# Fitting a minibinder to a Nitrobacteraceae response regulator

The surface this binder covers is mostly helical, a mix of greasy, polar and charged side chains with some loop at its edges. It belongs to a response regulator transcription factor from Nitrobacteraceae, and the sequence used may be just one domain of that protein.

Target sequence: MHRLQAARRAHLAIEGDRHAYLASICEAEARFMTLSERERQVLQHVVSGHANKQIASALGIAEVTVKLHRGAMMRKMSAASLVDLVRMWDAMVRFVD

Starting binder, 63 residues: MSEKEKIRKKIEKDTKELIKQTEKLIDKLINGKNVDPYVIAAIIPFIKILTRRIKRLVKKLLA

The two are predicted to dock like this:
Amino acid sequence: MHRLQAARRAHLAIEGDRHAYLASICEAEARFMTLSERERQVLQHVVSGHANKQIASALGIAEVTVKLHRGAMMRKMSAASLVDLVRMWDAMVRFVD
Amino acid sequence: MSEKEKIRKKIEKDTKELIKQTEKLIDKLINGKNVDPYVIAAIIPFIKILTRRIKRLVKKLLA
């Protein structure tokens, strides 16, 4: 009896964790869909480890413009740090339905 | 507006955007010259995530 109830509780906890995980992915995707085209391009460079100067050169824009796009992108993603952004990005890209 | 009509409108909007981005990707692959590979790489996950969102909306509509 107790082992069956414990197994049921463990199963429900796993289902709850997966539901929360899916909700967090959906939230991250919703934020990503609010980015401009330029903000998505900057995001792609940022998560690949490129500095603002490298991004500016690659996109053919001023470094100050990269900083503006990066700032807007971080705000729209609600990312507190680069590590937070990369974690969000990896989760979205690796997620398989 | 009904919940189903809201879902239909979201599907229509996302499908138009998907077509636009797919055509943009194809154009850059066929006609692009000296295009920053990260510009191209930015389009692919956008299309993937957009497709995923459309699939979820279709499931809600048909449920």
């Amino acid at each position: 009896m107790h082992r069956l109830q414990a197994a049921r509780r463990a199963h429900l906890a796993i289902e709850g964790d997966r539901h929360a995980y899916l909700a967090s992915i959906c939230e991250a995707e919703a934020r990503f869909m609010t980015l401009s085209e330029r903000e998505r391009q900057v995001l792609q460079h940022v998560v690949s480890g490129h500095a603002n100067k490298q991004i500016a050169s690659a996109l053919g824009i001023a470094e100050v413009t990269v900083k503006l796009h990066r700032g807007a992108m971080m705000r729209k993603m609600s990312a507190a740090s680069l590590v937070d952004l990369v974690r969000m990005w990896d989760a979205m890209v690796r997620f398989v339905d | 507006m009904s919940e189903k009509e809201k879902i239909r409108k979201k599907i229509e909007k996302d499908t138009k955007e998907l077509i636009k981005q797919t055509e943009k990707l194809i154009d850059k692959l066929i006609n692009g010259k000296n295009v920053d590979p990260y510009v191209i790489a930015a389009i692919i996950p956008f299309i993937k995530i957009l497709t995923r969102r459309i699939k979820r909306l279709v499931k809600k509509l048909l449920a």

All structures and effects on binding here come from computer prediction, not from experiments. Each round mutates the template, meaning the best binder so far, and is judged against it. The starting binder meets the target mainly through its second helix and the loop just before it.

Round 1. The mutations p.Asp36Ala/p.Tyr38His/p.Arg56Asn give a large predicted loss. In the template, loop residue Asp36 hydrogen-bonds to target His45, Tyr38 lies against target Gln44, His45, Ser48 and His50, and Arg56 forms a salt bridge with target Glu29. The variant cannot be placed reliably. Shortening side chains at both ends of the interface may remove too much, but the blame cannot be divided.

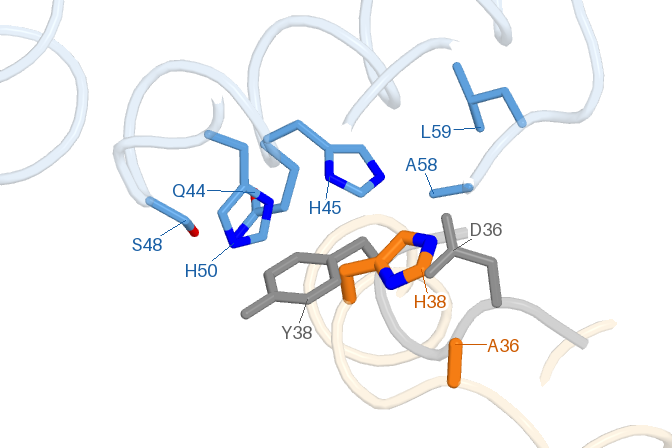
Binder mutations p.Asp36Ala/p.Tyr38His near target Gln44, His45, Ser48 and His50, with old side chains gray, new ones orange and target residues blue. In every panel, a dashed line is a polar contact in that particular model; the description keeps to bonds found in a majority of the models.

Round 2. With p.Leu50Pro, the predicted loss is large. Leu50, in the second helix, rests against target Met33, and the proline variant finds no convincing binding position. Proline lacks the backbone NH that a helix uses for hydrogen bonding, so it probably distorts the binding helix as well as removing a hydrophobic contact.

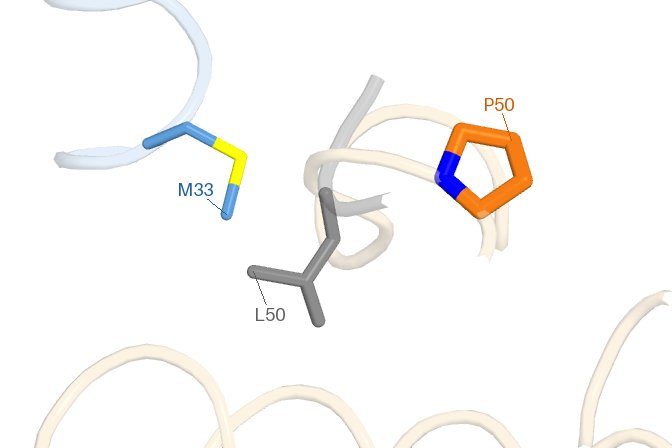
Binder p.Leu50Pro beside target Met33, overlaid on the template's pose.

Round 3. Combining p.Pro45Leu/p.Arg52Trp/p.Arg53Leu brings a large predicted loss. In the template, Pro45 touches target Trp89, Arg53 touches target Met33, and Arg52 pairs with target Glu29 while hydrogen-bonding to the backbone of target Phe95. The variant's placement is uncertain. Trading both arginines for hydrophobic residues beside an acidic group may be costly, though crowding is also possible.

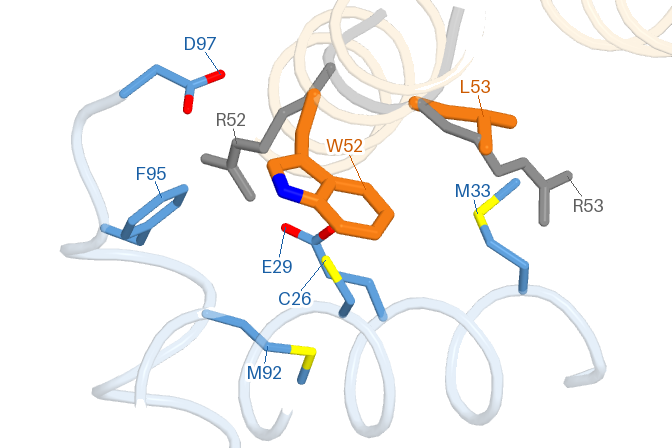
Binder p.Arg52Trp/p.Arg53Leu near target Glu29, Met33 and Phe95, superimposed on the template's pose.

Round 4. For p.Lys24Arg/p.Phe46Gln/p.Lys48Val, the result is a large predicted loss. Arg24, in the first helix, keeps the salt bridge to target Glu37. Gln46 still meets target Met33 and Arg40, even hydrogen-bonding to the latter, but gives up the phenylalanine's contact with target Phe32. Val48 loses the lysine's hydrogen bond to the backbone of target Val93. A polar group may suit the greasy patch poorly, although any of these mutations could contribute.

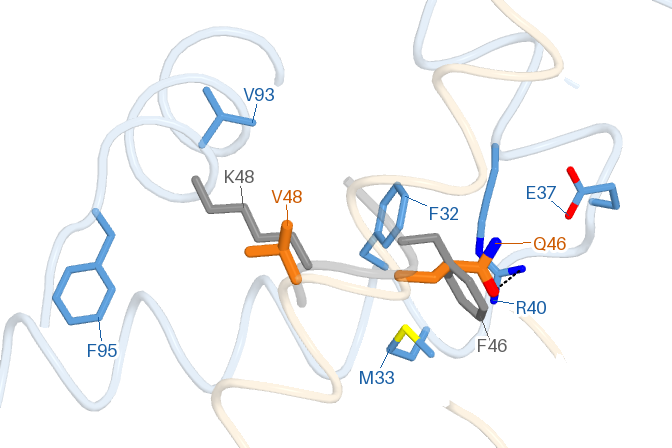
Binder p.Phe46Gln/p.Lys48Val with target Phe32, Met33, Arg40 and Val93.

Round 5. The mutation p.Arg56Tyr leaves predicted binding essentially unchanged, and the template stays. Arg56 touches target Cys26 and pairs with target Glu29, whereas the tyrosine makes no lasting contact. The binder's hydrogen bonds from Lys48 and Arg52 to the target backbone also disappear. The lost salt bridge seems dispensable here, perhaps because Arg52 still pairs with the same glutamate.

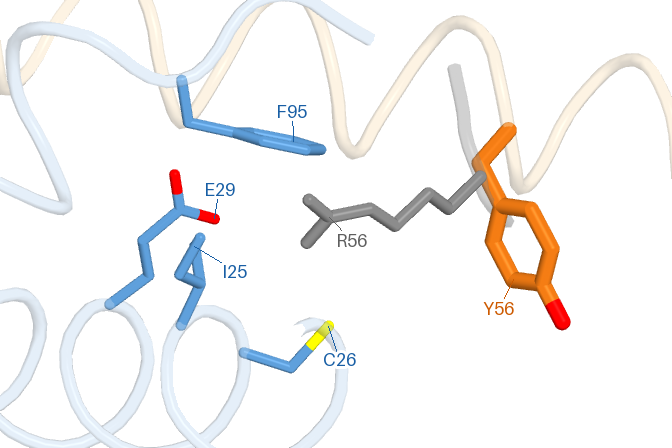
Binder p.Arg56Tyr near target Cys26 and Glu29.

Round 6. Introducing p.Arg52Val produces a predicted loss. Valine keeps none of the arginine's interactions with target Glu29 and Phe95, and binder Lys48 trades its hydrogen bond to target Val93 for a touch on target Val96. The missing polar interactions may matter in this template, as may valine's branched shape, which is less comfortable in a helix.

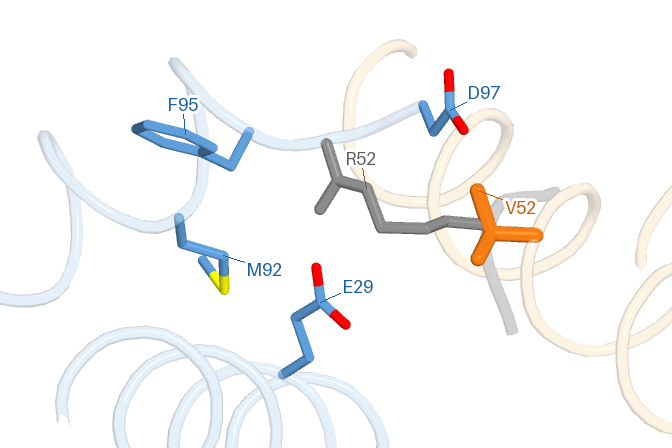
Binder p.Arg52Val near target Glu29 and Phe95.

Round 7. Together, p.Phe46Leu/p.Lys48Ile/p.Arg52Gly lead to a large predicted loss. Leu46 reaches the same target residues as the phenylalanine, namely Phe32, Met33 and Arg40, though a smaller side chain may fill the space less well. Ile48 and Gly52 make no consistent contact, so the links from these positions to target Glu29 and the backbone of Val93 and Phe95 vanish together. No single cause can be picked out.

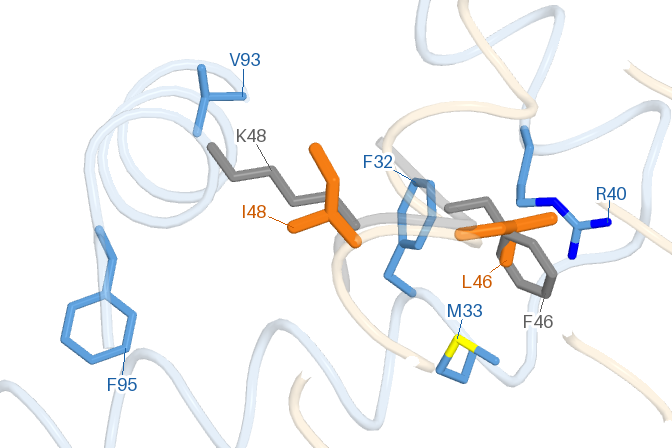
Binder p.Phe46Leu/p.Lys48Ile with target Phe32, Met33, Arg40 and Val93.

Round 8. The set p.Asp36Asn/p.Val39Thr/p.Arg53Tyr comes out as a large predicted loss. The original residues meet target His45, Gln41 and Met33, respectively, and the variant has no dependable binding mode. Asparagine and threonine preserve shape while altering charge or polarity, which could matter, but the bulky tyrosine is an equally plausible cause.

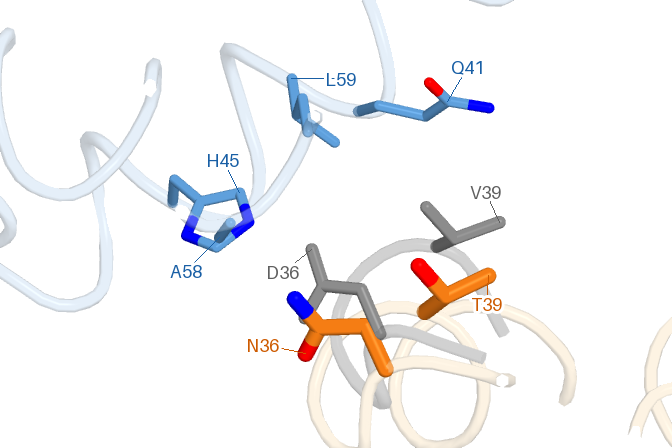
Binder p.Asp36Asn/p.Val39Thr near target Gln41 and His45, laid over the template's pose.

Round 9. On its own, p.Lys24Arg gives a predicted loss. The arginine retains the salt bridge to target Glu37 and also lies against that residue, so the contacts do not explain the result. Even a swap that conserves charge can carry a cost.

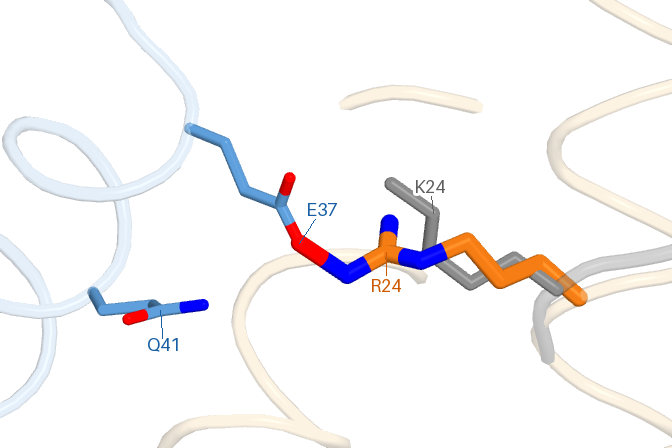
Binder p.Lys24Arg beside target Glu37 and Gln41.

Round 10. With p.Asp14Leu comes a predicted gain, and the variant becomes the template. Asp14, in the first helix, has no regular contact with the target, and the leucine only grazes target Met33. Meanwhile, binder Lys48 loses its hydrogen bond to target Val93. So little new contact hardly explains the gain. Leucine may stabilize the binder's helix, or be a better neighbor than a charged group for the hydrophobic patch.

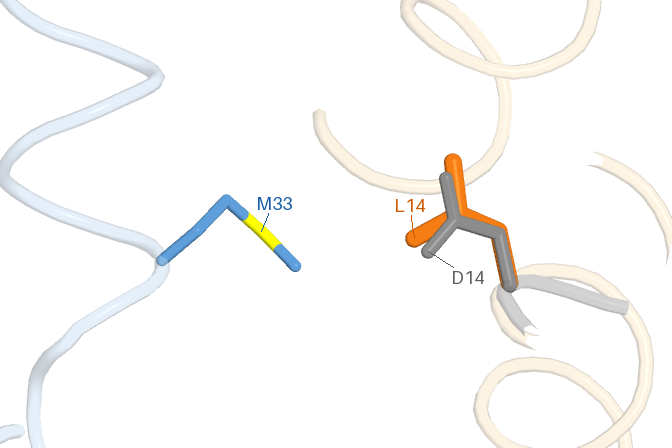
Binder p.Asp14Leu near target Met33.

Round 11. The mutation p.Ile49Val yields a predicted gain and is carried forward. In the current template, Ile49 sits against target Glu29, Phe32 and Met33. Valine keeps these neighbors and also reaches target Met92. Since it is the shorter side chain, the added contact suggests that the second helix settles a little differently against the target.

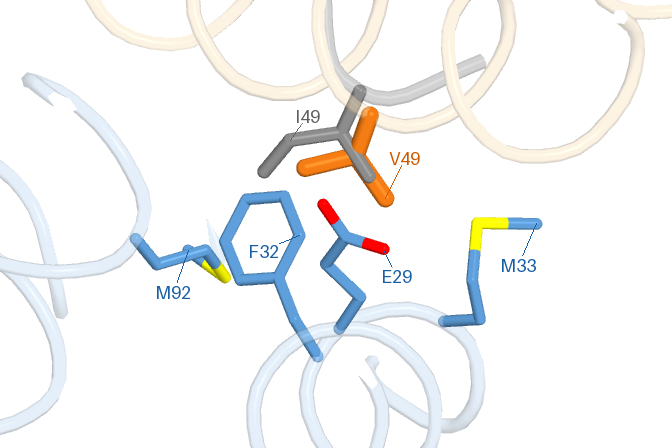
Binder p.Ile49Val among target Glu29, Phe32, Met33 and Met92.

Round 12. For p.Ala41Gly, the outcome is a predicted loss. The alanine's methyl group rests on target Gln44, which glycine hardly reaches. Binder Ala42 also loses touch with Gln44, and binder Asp36 with target Ala58. Removing the methyl probably costs both local packing and helix stability.

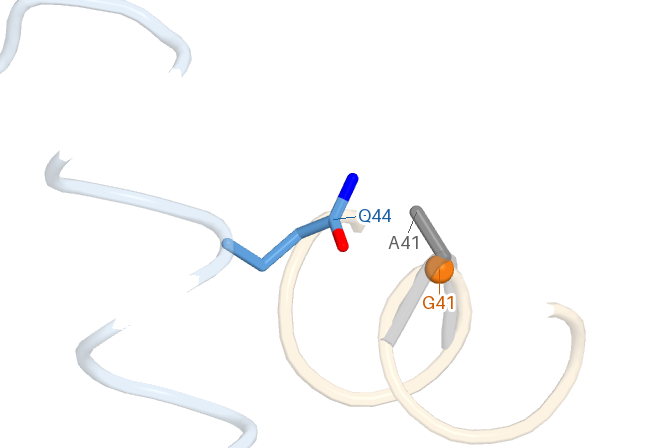
Binder p.Ala41Gly beside target Gln44.

Round 13. Applying p.Phe46Glu/p.Lys48Arg/p.Leu50Phe results in a large predicted loss. In the template, Phe46 and Leu50 both cover target Met33, while Lys48 only brushes target Val93. No trustworthy complex emerges for the variant. Burying a glutamate against the hydrophobic patch is a likely problem, though the larger ring at position 50 could also interfere.

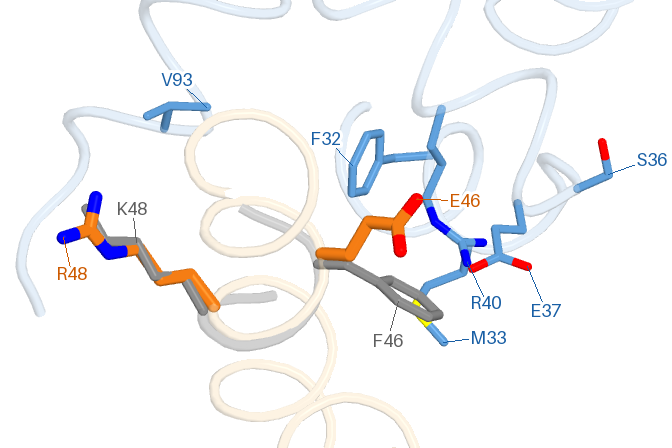
Binder p.Phe46Glu/p.Lys48Arg near target Phe32, Met33, Arg40 and Val93, overlaid on the template's pose.

Round 14. The combination p.Phe46Tyr/p.Arg52Gln/p.Arg53Lys shows a large predicted loss. The template uses Phe46 against target Phe32, Met33 and Arg40, Arg52 against target Glu29, Met92 and Phe95, and Arg53 against target Met33. Modest as the swaps look, the variant's position is unresolved. There may be no room for tyrosine's hydroxyl, but its effect is not separated from the others.

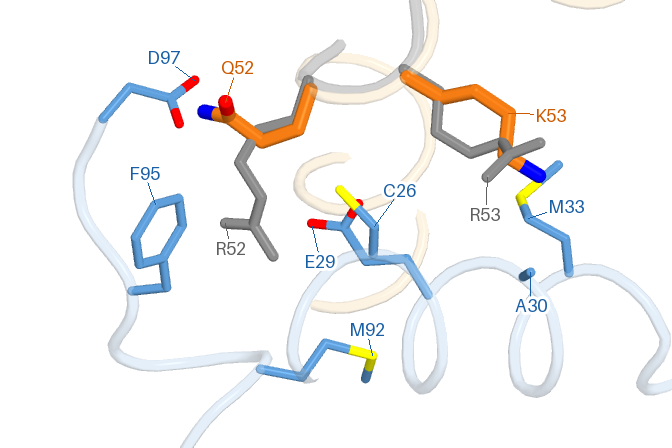
Binder p.Arg52Gln/p.Arg53Lys near target Glu29, Met33 and Phe95, superimposed on the template's pose.

Round 15. Making p.Ala42Ser/p.Pro45Thr/p.Arg52Gly gives a predicted gain, and all three enter the template. Ser42 keeps the alanine's contacts with target Gln41 and Gln44. Thr45 retains target Phe32, leaves target Val93 and adds a hydrogen bond to target Gln44. Gly52 gives up the arginine's interactions and only skims target Asp97. Nearby, binder Lys48 now hydrogen-bonds to the backbone of target Phe95 and binder Arg53 engages target Glu29, while binder Val49 loses target Met33 and Met92. These neighbors may compensate for Arg52, and replacing proline may regularize the helix. Credit belongs to the set, especially as Gly52 also appears in the round 7 loss.

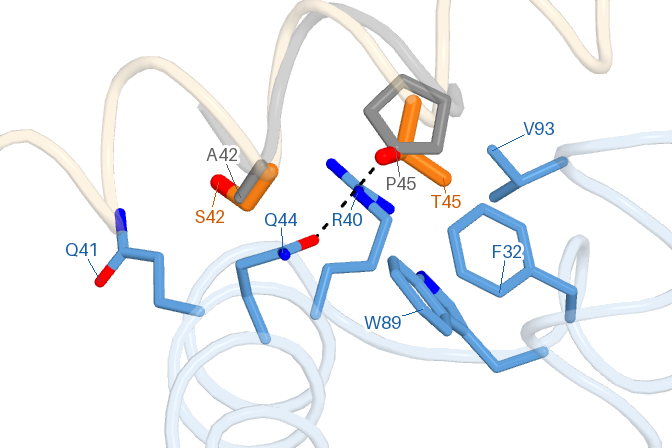
Binder p.Ala42Ser/p.Pro45Thr with target Phe32, Gln41, Gln44 and Val93.

Round 16. With p.Ala41Lys/p.Ser42Ala/p.Arg53Glu, there is a large predicted loss. Binder positions 41 and 42 sit against target Gln44, and Arg53 now forms a salt bridge with target Glu29. The variant cannot be positioned with any certainty. Glutamate would turn that attraction into repulsion, and lysine may be too long for the space at position 41.

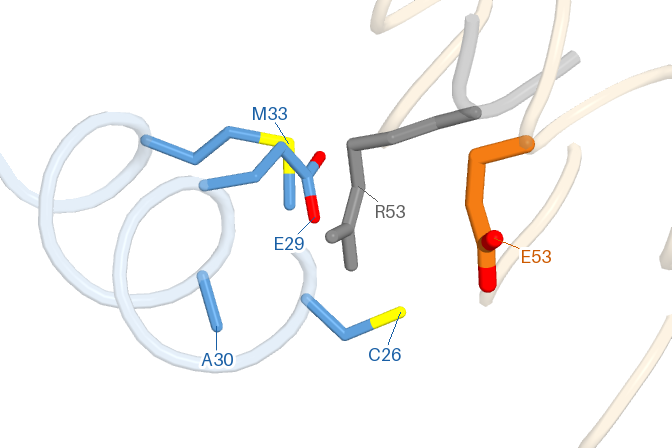
Binder p.Arg53Glu near target Glu29 and Met33, with Cys26 and Ala30.

Round 17. The mutations p.Lys24Met/p.Asp36Arg/p.Val39Leu amount to a large predicted loss. Met24 still touches target Glu37 but cannot form a salt bridge. Arg36 meets target Ala58 and drops the aspartate's hydrogen bond to target His45, while Leu39 stays against target Gln41. Binder Thr45 also loses target Phe32. The missing polar links plausibly contribute, though their shares are unknown.

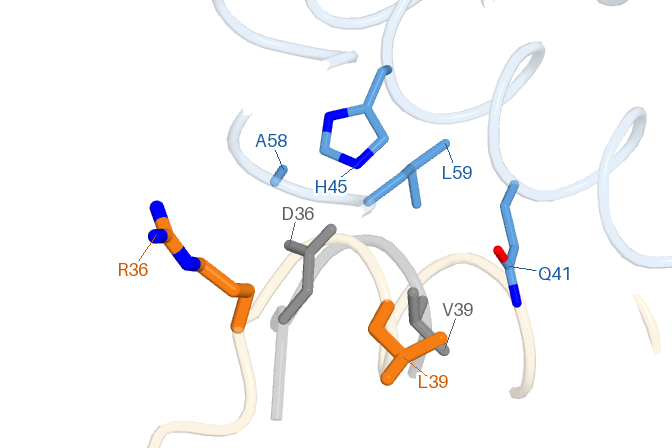
Binder p.Asp36Arg/p.Val39Leu near target Gln41, His45 and Ala58.

The best design is the template from round 15, carrying p.Asp14Leu/p.Ala42Ser/p.Pro45Thr/p.Ile49Val/p.Arg52Gly. It shows a large predicted gain over the start, and its interface is modelled with confidence.

Final binder: MSEKEKIRKKIEKLTKELIKQTEKLIDKLINGKNVDPYVIASIITFIKVLTGRIKRLVKKLLA

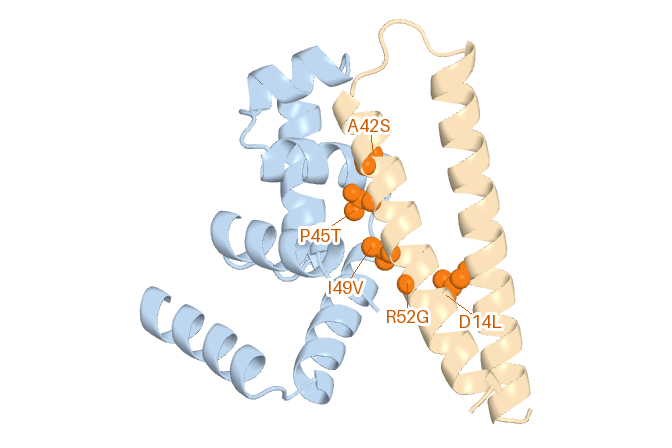
The whole final complex, with the target pale blue, the binder pale orange and side chains that differ from the start as orange spheres.

So what does this target want? The predictions favor a hydrophobic center, with binder Phe46, Val49 and Leu50 covering target Phe32 and Met33, and Leu14 nearby. Valine is preferred to isoleucine at position 49. Every variant replacing Phe46 fares much worse, though always in company with other mutations. Around target Gln41 and Gln44, the favored binder residues are compact: Val39, Ala41, Ser42 and a hydrogen-bonding Thr45.

At the edges, the predictions favor keeping binder Asp36 and Tyr38 by target His45, binder Lys24 opposite target Glu37, and positive charge near target Glu29, finally supplied by binder Arg53 and Arg56. Position 56 tolerates tyrosine in the starting design, and position 52 accepts glycine alongside Ser42 and Thr45. The clearest things to avoid, each a predicted loss on its own, are proline at binder position 50, glycine at 41, valine at 52 and arginine at 24. Grouped mutations also caution against polar residues at 46 and negative charge at 53.